Designing a minibinder against NusB

The target is the transcription antitermination protein NusB from Alphaproteobacteria.

Target sequence: MSNKQKTVARLSAIQALYQLENQNQTPEQTYQEFLSYHFPDKSHQDLSAPDTDLFKSIFFGILERKENINELIKNNLPPQWHFDRLEMILKIILQAACYELISSVDLDAKIILNEYVNISSSYFSQKETVFVNGVLNTIARAHRPECFS

Starting binder sequence: MTVEELIERLIEAVRDPDASFDEKMRLAKRLGRRAREEGIASSLAAVRELFEEVKKRGKEEAREYILFIAVENPDDIKLLRDAFEEVMQ

The two are predicted to dock like this:
């Protein structure tokens, strides 16, 4: 899969989780809506099409492990940052990054970090981007120390 | 519908106090898919009109629209964010 196909999958998962928080839908309803609308036809051979397997993994993986992921984030926030005060998109970026760090053992932790820092910098200012980089580095070094030595 | 026609529909929905989150985000998704096909750069004047309405609701809501419009073409995220920042000046 190209980097663009993976980036779209990650953004689609963030969007789907945001939608789930703001709509009266079940996770399955939200997932099926995204399959129908964003990933329409399996016969289409567009190389820029989203990585559907990555999308599914992130979307359901966060929901299945939500309490563990939220605790991991809470325990690694700097003193002036509070989990319940994070803007929803920023919170979901952290959740998706943490999920991939824990679950995607075949992928270099630095690649995951760079992807989500880049996503953060696309939406937020330098303050939030530095914050995301710091939190994710702390979590990654604790969970994936082999990628840092 | 064209990119500009979808932008006009989204502006109408943003102005409508009865328009639901679902309706507005569905229009934003349709806009994003059409923008992948047609491009969005030629419609930035209309995008700025959208963001003139959105800024009344704050930066968080602007990021919502950017998230839902740009998901299928991530290169548009910065373009849309820059358009919103211009409107905020």
């Amino acid at each position: 899969m190209s980097n663009k196909q993976k980036t779209v999958a990650r953004l689609s998962a963030i969007q789907a989780l945001y939608q789930l928080e703001n709509q009266n839908q079940t996770p399955e309803q939200t997932y099926q809506e995204f399959l129908s609308y964003h990933f329409p036809d399996k016969s289409h051979q567009d190389l820029s099409a989203p990585d559907t397997d990555l999308f599914k993994s992130i979307f359901f993986g966060i929901l299945e492990r939500k309490e563990n992921i939220n605790e991991l984030i809470k325990n690694n926030l700097p003193p002036q940052w509070h989990f319940d005060r994070l803007e929803m998109i920023l919170k979901i970026i952290l959740q998706a990054a943490c999920y991939e760090l824990i679950s995607s053992v075949d992928l270099d932790a630095k690649i995951i970090l760079n992807e989500y820092v880049n996503i953060s910098s696309s939406y937020f200012s330098q303050k939030e981007t530095v914050f995301v980089n710091g939190v994710l580095n702390t979590i990654a070094r604790a969970h994936r120390p082999e990628c840092f030595s | 519908m064209t990119v500009e026609e979808l932008i006009e529909r989204l502006i109408e929905a943003v102005r409508d106090p009865d328009a639901s989150f679902d309706e507005k985000m569905r229009l934003a998704k349709r806009l994003g898919r059409r923008a992948r096909e047609e491009g969005i750069a030629s419609s930035l004047a209309a995008v700025r009109e959208l963001f003139e309405e959105v800024k009344k609701r704050g930066k968080e809501e602007a990021r919502e629209y950017i998230l839902f419009i740009a998901v299928e073409n991530p290169d548009d995220i910065k373009l849309l964010r820059d358009a919103f920042e211009e409107v905020m000046q």

All structures and binding outcomes here are computed predictions, not measurements.

Is K29R+L67F an upgrade over the starting design? No, it is predicted to be a large downgrade. At the start, binder Lys29 forms a salt bridge with target Glu33 and a hydrogen bond with Gln19, while binder Leu67 nestles among target Ile14, Gln15, Tyr18, Ile89 and Tyr123. The mutant cannot be placed reliably on NusB, and neither mutation can be singled out as the cause.

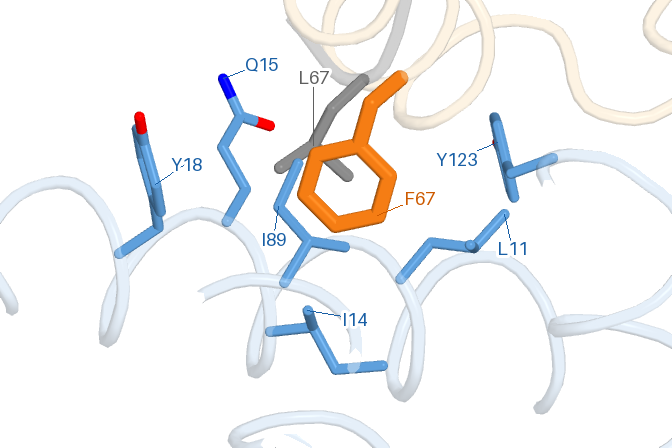
L67F, with the old side chain in gray, the new in orange, and target residues including Ile14, Ile89 and Tyr123 in blue. In every panel, a dashed line is a polar contact in that particular model; the text goes by what most predictions agree on, which may be fewer bonds.

True or false: F68Y+R81V strengthens binding? False; predicted binding gets far weaker. Binder Phe68, on helix 4, originally lies against target Gln15, Tyr18 and Gln19, and binder Arg81, on helix 5, hydrogen-bonds to the backbone of target Ser121. A valine side chain cannot make that bond, but no dependable structure emerges to show what goes wrong.

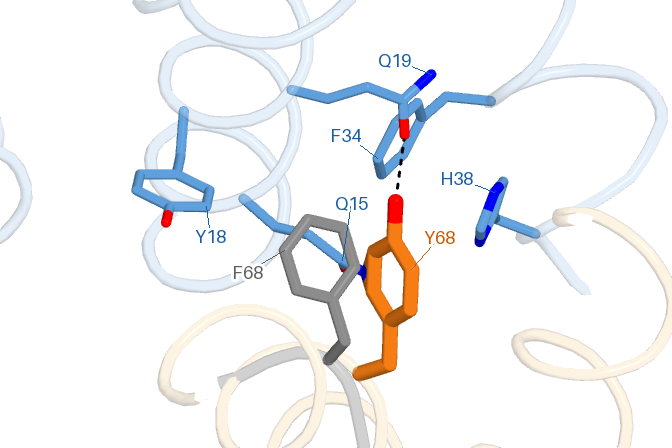
F68Y with target Gln15, Tyr18 and Gln19.

Is D22K+F68H a stronger binder than the starting design, or a weaker one? A much weaker one, by prediction. It replaces binder Asp22, which hydrogen-bonds to target Gln23, and gives binder position 68 a smaller, more polar ring. The binder's placement becomes uncertain, leaving its new contacts unknown.

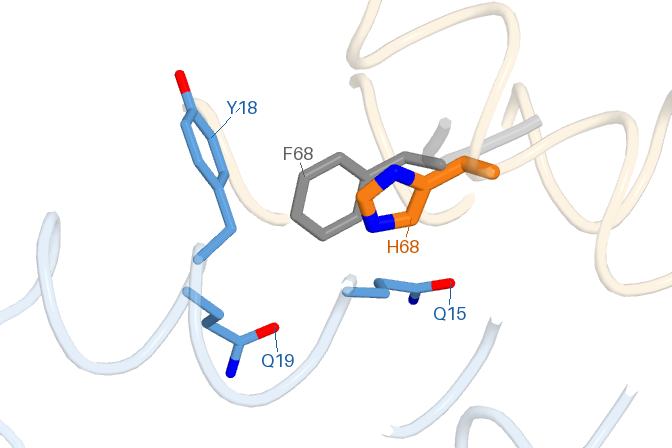
F68H beside target Gln15, Tyr18 and Gln19.

Is L67K an upgrade? No, computed binding drops steeply, with no convincing bound arrangement. Binder Leu67 occupies a largely hydrophobic pocket lined by target Ile14, Ile89 and Tyr123. Burying a charged lysine there probably costs too much, since it must give up its surrounding water.

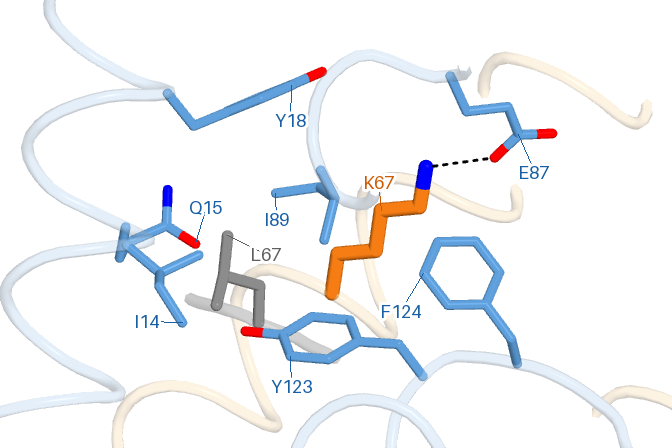
L67K among target Ile14, Tyr18, Ile89 and Tyr123.

True or false: E72K tightens binding? False; modelled binding is far weaker. Binder Glu72 hydrogen-bonds to target His38, whereas lysine merely rests against it. Hydrogen bonds from binder Arg33 to the target Tyr37 backbone, and from the binder Leu67 backbone to target Gln15, also vanish. Swapping a negative acceptor for a positive donor seems to unsettle more than the immediate contact.

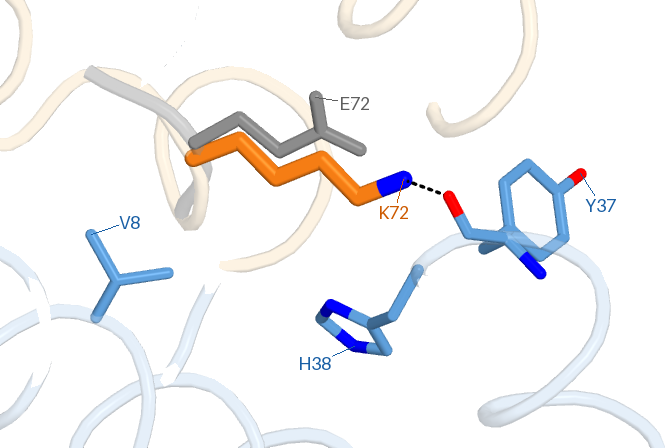
E72K with target Val8, Tyr37 and His38.

Which better describes F21A+R63F, stronger or weaker? Far weaker, in the prediction. Binder Phe21 leans on target Tyr18, Asn22 and Gln23, while binder Arg63 pairs with target Glu87 and hydrogen-bonds to the Tyr123 backbone. Losing either the ring or the charge could hurt, and the mutant yields no trustworthy complex to inspect.

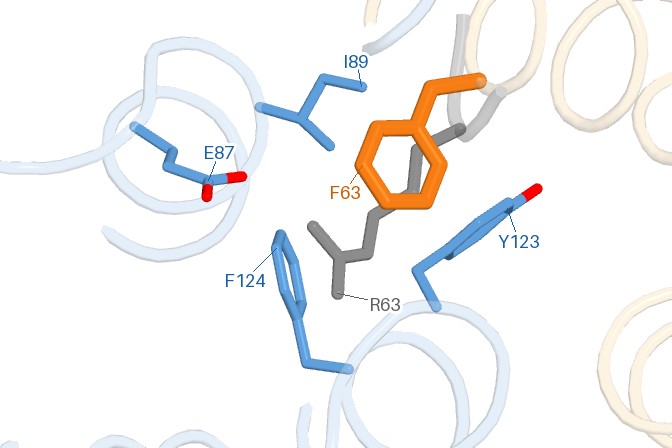
R63F with target Glu87, Ile89, Tyr123 and Phe124.

Is D22K+K59R+L67F an upgrade over the starting design? No, a large downgrade is predicted. Binder Lys59 has no lasting target contact, while the other mutations alter the partner of target Gln23 and the occupant of the hydrophobic pocket. With no reliable placement, the contacts cannot explain the loss.

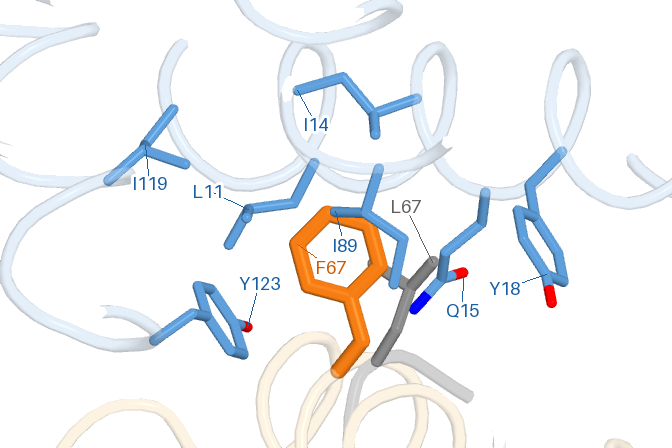
L67F among target Leu11, Ile14, Ile89 and Tyr123.

True or false: F68Y alone strengthens binding? False; expected binding gets weaker, though less drastically than with R81V included. The binder's ring still meets target Gln15 and Tyr18 but leaves Gln19, and the binder Leu67 backbone loses its hydrogen bond to target Gln15. The added hydroxyl apparently makes the ring harder to seat.

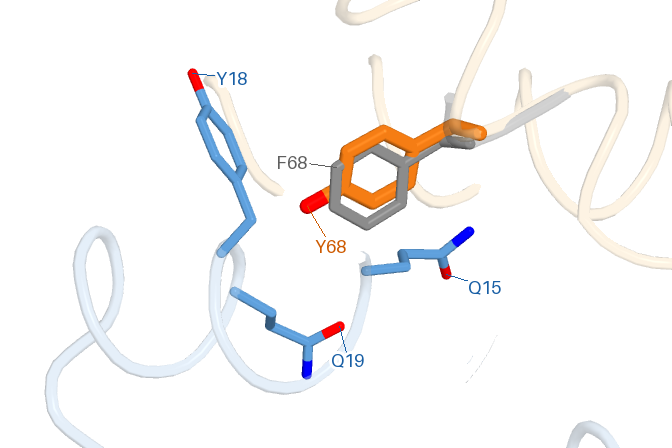
F68Y against target Gln15, Tyr18 and Gln19.

Does N73I make a stronger binder or a weaker one? A weaker one, as modelled. Binder Asn73, in a loop, only grazes target Lys4, and isoleucine finds no regular partner. Elsewhere, binder Lys29 gains a hydrogen bond to target His38, but binder Ile77 leaves target Tyr123 and the backbone bond to target Gln15 goes again. The loop may help position the neighbouring helices.

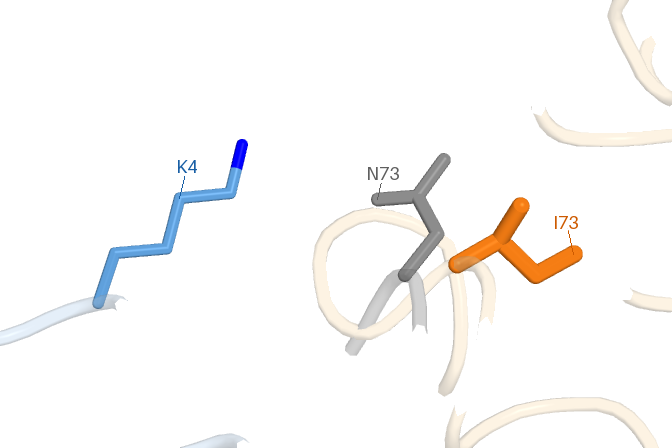
N73I near target Lys4.

Is D22H+K29N+E72Q an upgrade? No, predicted binding falls sharply, and the binder has no well-defined position. The original binder residues make polar links to the target: Asp22 to Gln23, Lys29 to Gln19 and Glu33, and Glu72 to His38. Disturbing them together may remove too much anchoring, though their shares are unknown.

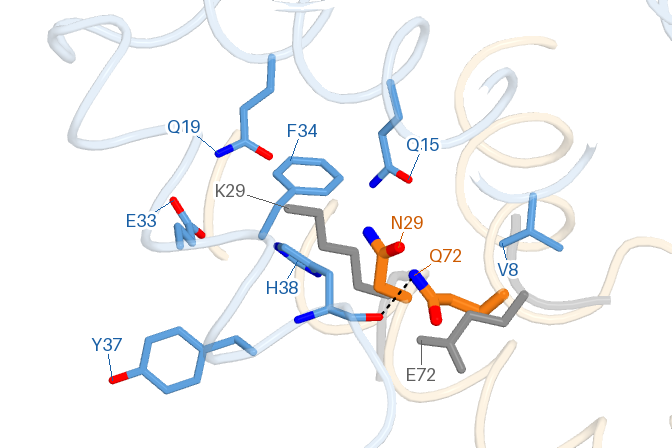
K29N and E72Q with target Gln19, Glu33, Tyr37 and His38.

True or false: L67A improves binding? False; computed binding is much weaker, again without a credible complex. Alanine's methyl group probably leaves empty the space that binder Leu67 fills between target Ile14, Ile89 and Tyr123. Together with L67K, this suggests the pocket needs bulk as well as nonpolar character.

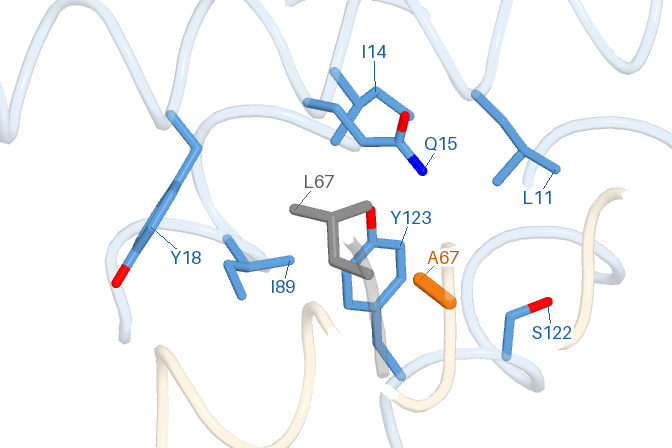
L67A among target Ile14, Tyr18, Ile89 and Tyr123.

Which better describes E64Q+A70G+V71S, stronger or weaker? Stronger, by prediction, so it becomes the best design so far and all three helix 4 mutations carry forward. Binder Gln64 keeps glutamate's hydrogen bond to target Tyr18 without the charge. Binder Gly70, like the alanine, makes no persistent contact. Binder Val71 sat against target Leu11, Ser12 and Gln15, whereas serine only brushes Leu11 and Gln15. These contacts do not explain the gain, and no single mutation can claim it.

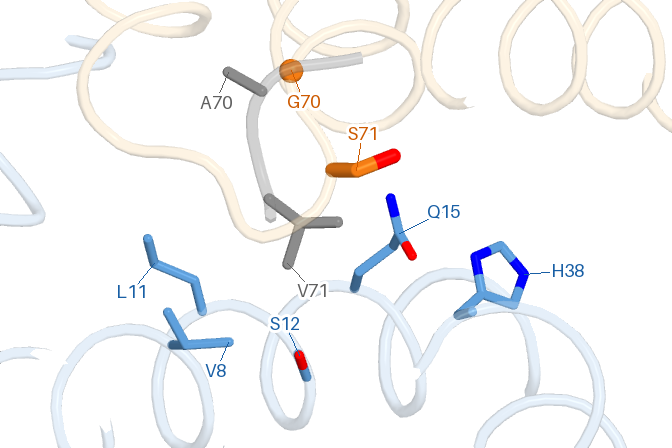
V71S and A70G with target Leu11, Ser12 and Gln15.

Is D22K+I66L an upgrade over the best design so far? Yes, it is a predicted upgrade, and both mutations stay. Where binder Asp22 bonded to target Gln23, Lys22 forms a salt bridge with target Glu33. The binder shifts, and its Lys29 gives up target Glu33 and Gln19 for a hydrogen bond to Gln15. Binder Leu66 touches target Tyr123 as isoleucine did. The new charge pairing may favor a better seating, but D22K is not tested alone, and it appeared earlier in combinations that fared badly.

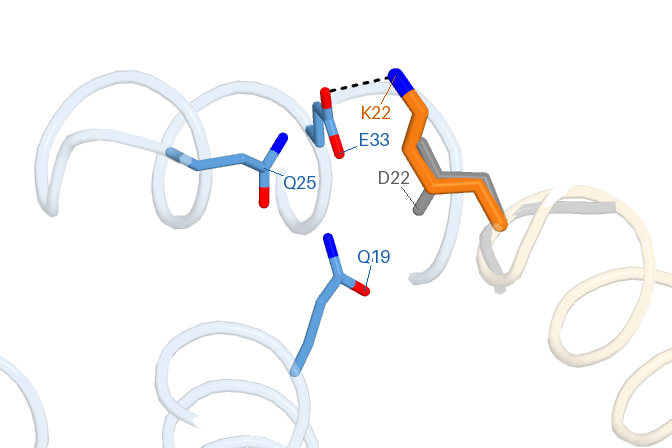
D22K with target Gln19, Gln25 and Glu33, the old binder superimposed on the new pose.

True or false: L67F strengthens binding in this design? True, modelled binding improves, and the mutation is kept. By now binder Leu67 reaches only target Gln15, Ile89 and Tyr123; phenylalanine holds these and extends to Leu11 and Ile14, apparently filling the pocket better. New hydrogen bonds join the binder Gly70 backbone to target Tyr123 and binder Glu72 to target Gln15. The earlier losses with L67F may therefore reflect its companion mutations or the binder's earlier seating.

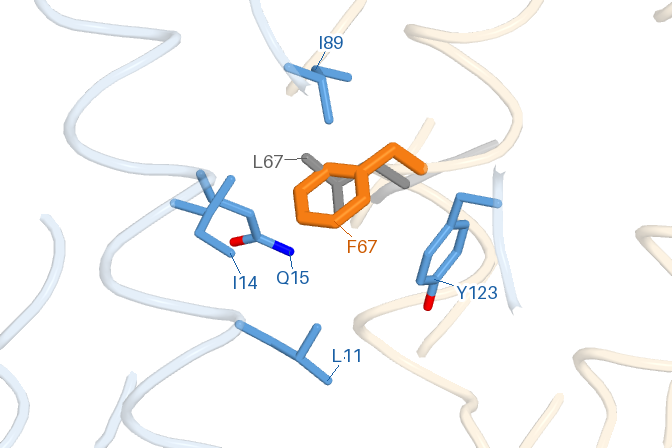
L67F with target Leu11, Ile14, Gln15, Ile89 and Tyr123.

Is F68H+P74E+I77A stronger than the best design so far, or weaker? Far weaker, as computed. Binder His68 keeps target Gln15 but loses Tyr18, and binder Ala77 keeps target Tyr123 but loses Ser122. Binder Glu74 rests on target Leu11, which proline only skimmed, while binder Gln64 loses its hydrogen bond to target Tyr18. This design alone cannot say which change matters most.

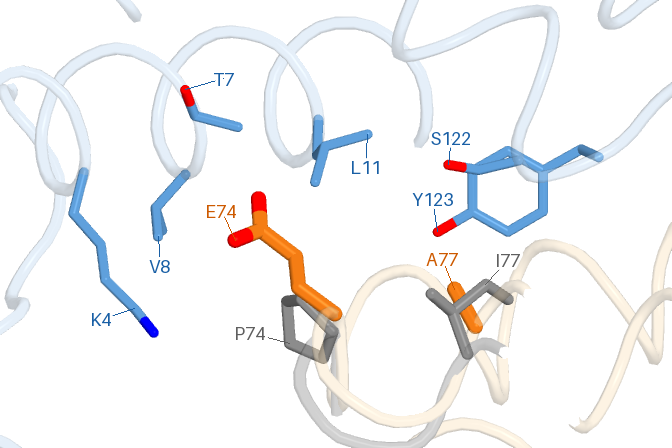
I77A and P74E with target Leu11, Ser122 and Tyr123.

Is P74E by itself an upgrade? No, it is a sideways move in predicted binding, and proline stays. This binder loop position trades a glancing contact with target Leu11 for one with Thr7. It seems peripheral enough to tolerate a charge.

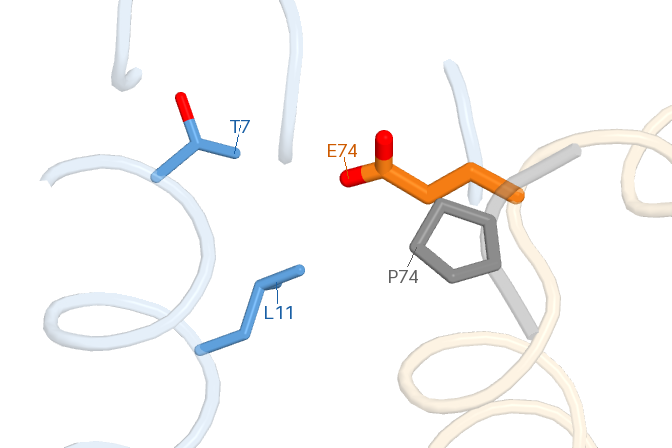
P74E near target Thr7 and Leu11.

True or false: F68H by itself strengthens binding? False; binding is expected to be far weaker, so this mutation could account for the loss with F68H+P74E+I77A. Histidine again misses target Tyr18, and hydrogen bonds from binder Gln64 to target Tyr18 and from the binder Gly70 backbone to target Tyr123 disappear. Since tyrosine also did worse here, the site appears to prefer a nonpolar ring of phenylalanine's size.

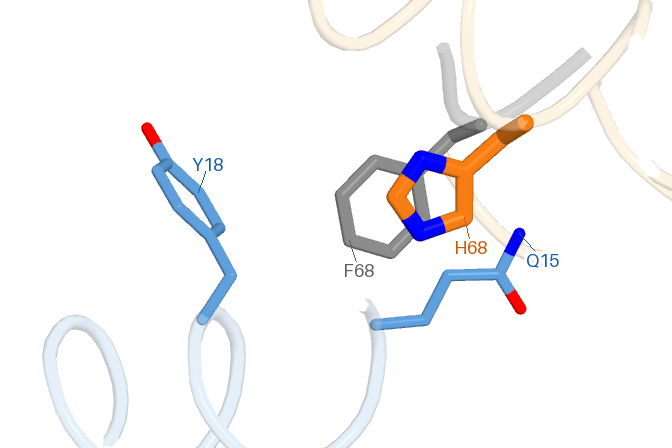
F68H beside target Gln15 and Tyr18.

Which better describes I40V, a stronger binder or a weaker one? Neither; it is predicted to bind equivalently and is not kept. Neither side chain at this binder loop position makes lasting contact with NusB, so trimming a methyl group presumably changes little.

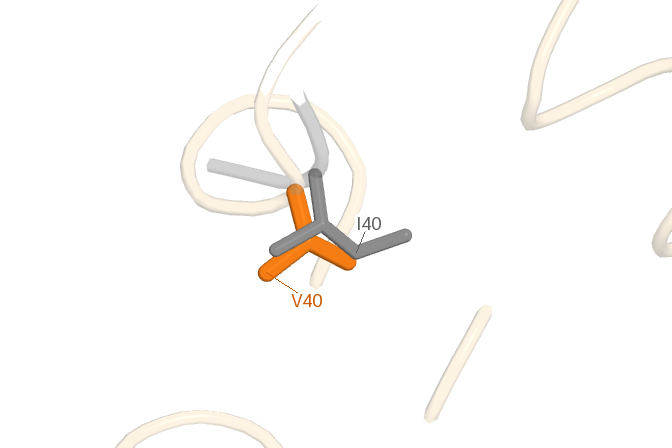
I40V, with no target residue close enough to be drawn.

The best design overall carries D22K+E64Q+I66L+L67F+A70G+V71S. It is predicted to bind far better than the starting design, and its interface is modelled with confidence.

Final binder sequence: MTVEELIERLIEAVRDPDASFKEKMRLAKRLGRRAREEGIASSLAAVRELFEEVKKRGKEEARQYLFFIGSENPDDIKLLRDAFEEVMQ

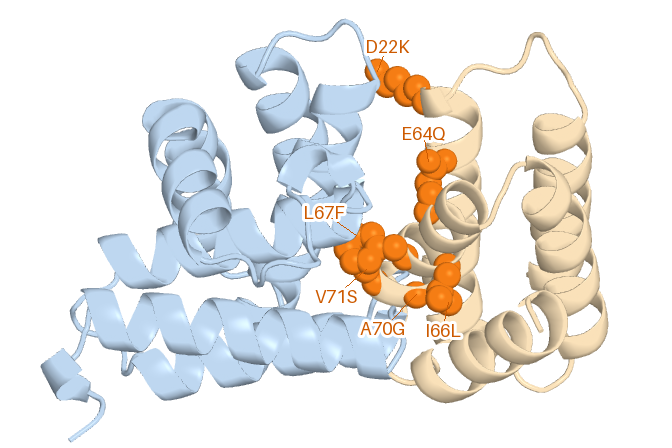
The final complex, with the target in pale blue, the binder in pale orange, and side chains that differ from the start as orange spheres.

What does NusB want from a binder? The predictions favor a hydrophobic centre on binder helix 4. Binder position 67 needs a large nonpolar side chain for the pocket formed by target Leu11, Ile14, Gln15, Ile89 and Tyr123: leucine serves, and phenylalanine does better with the other retained mutations present. Binder position 68 favors phenylalanine against target Gln15 and Tyr18, while binder Leu66 and Ile77 add nonpolar contact with target Tyr123.

Around that centre, the favored design has matched polar partners. Binder Lys22 and Arg63 offer positive charges to target Glu33 and Glu87. Binder Gln64 hydrogen-bonds to target Tyr18, binder Ser71 and Glu72 to target Gln15, and binder Arg81 to the target backbone at Ser121 and Phe124. The small binder residues Gly70 and Ser71 bond to target Tyr123 through their backbones. Most of these positions change only in combinations, so their individual worth is less certain.

The predictions argue against lysine or alanine at binder position 67, a more polar ring at 68, charge reversal at 72 and isoleucine at 73. They also favor retesting a mutation from a losing combination on its own, since it can behave differently once its neighbours have changed.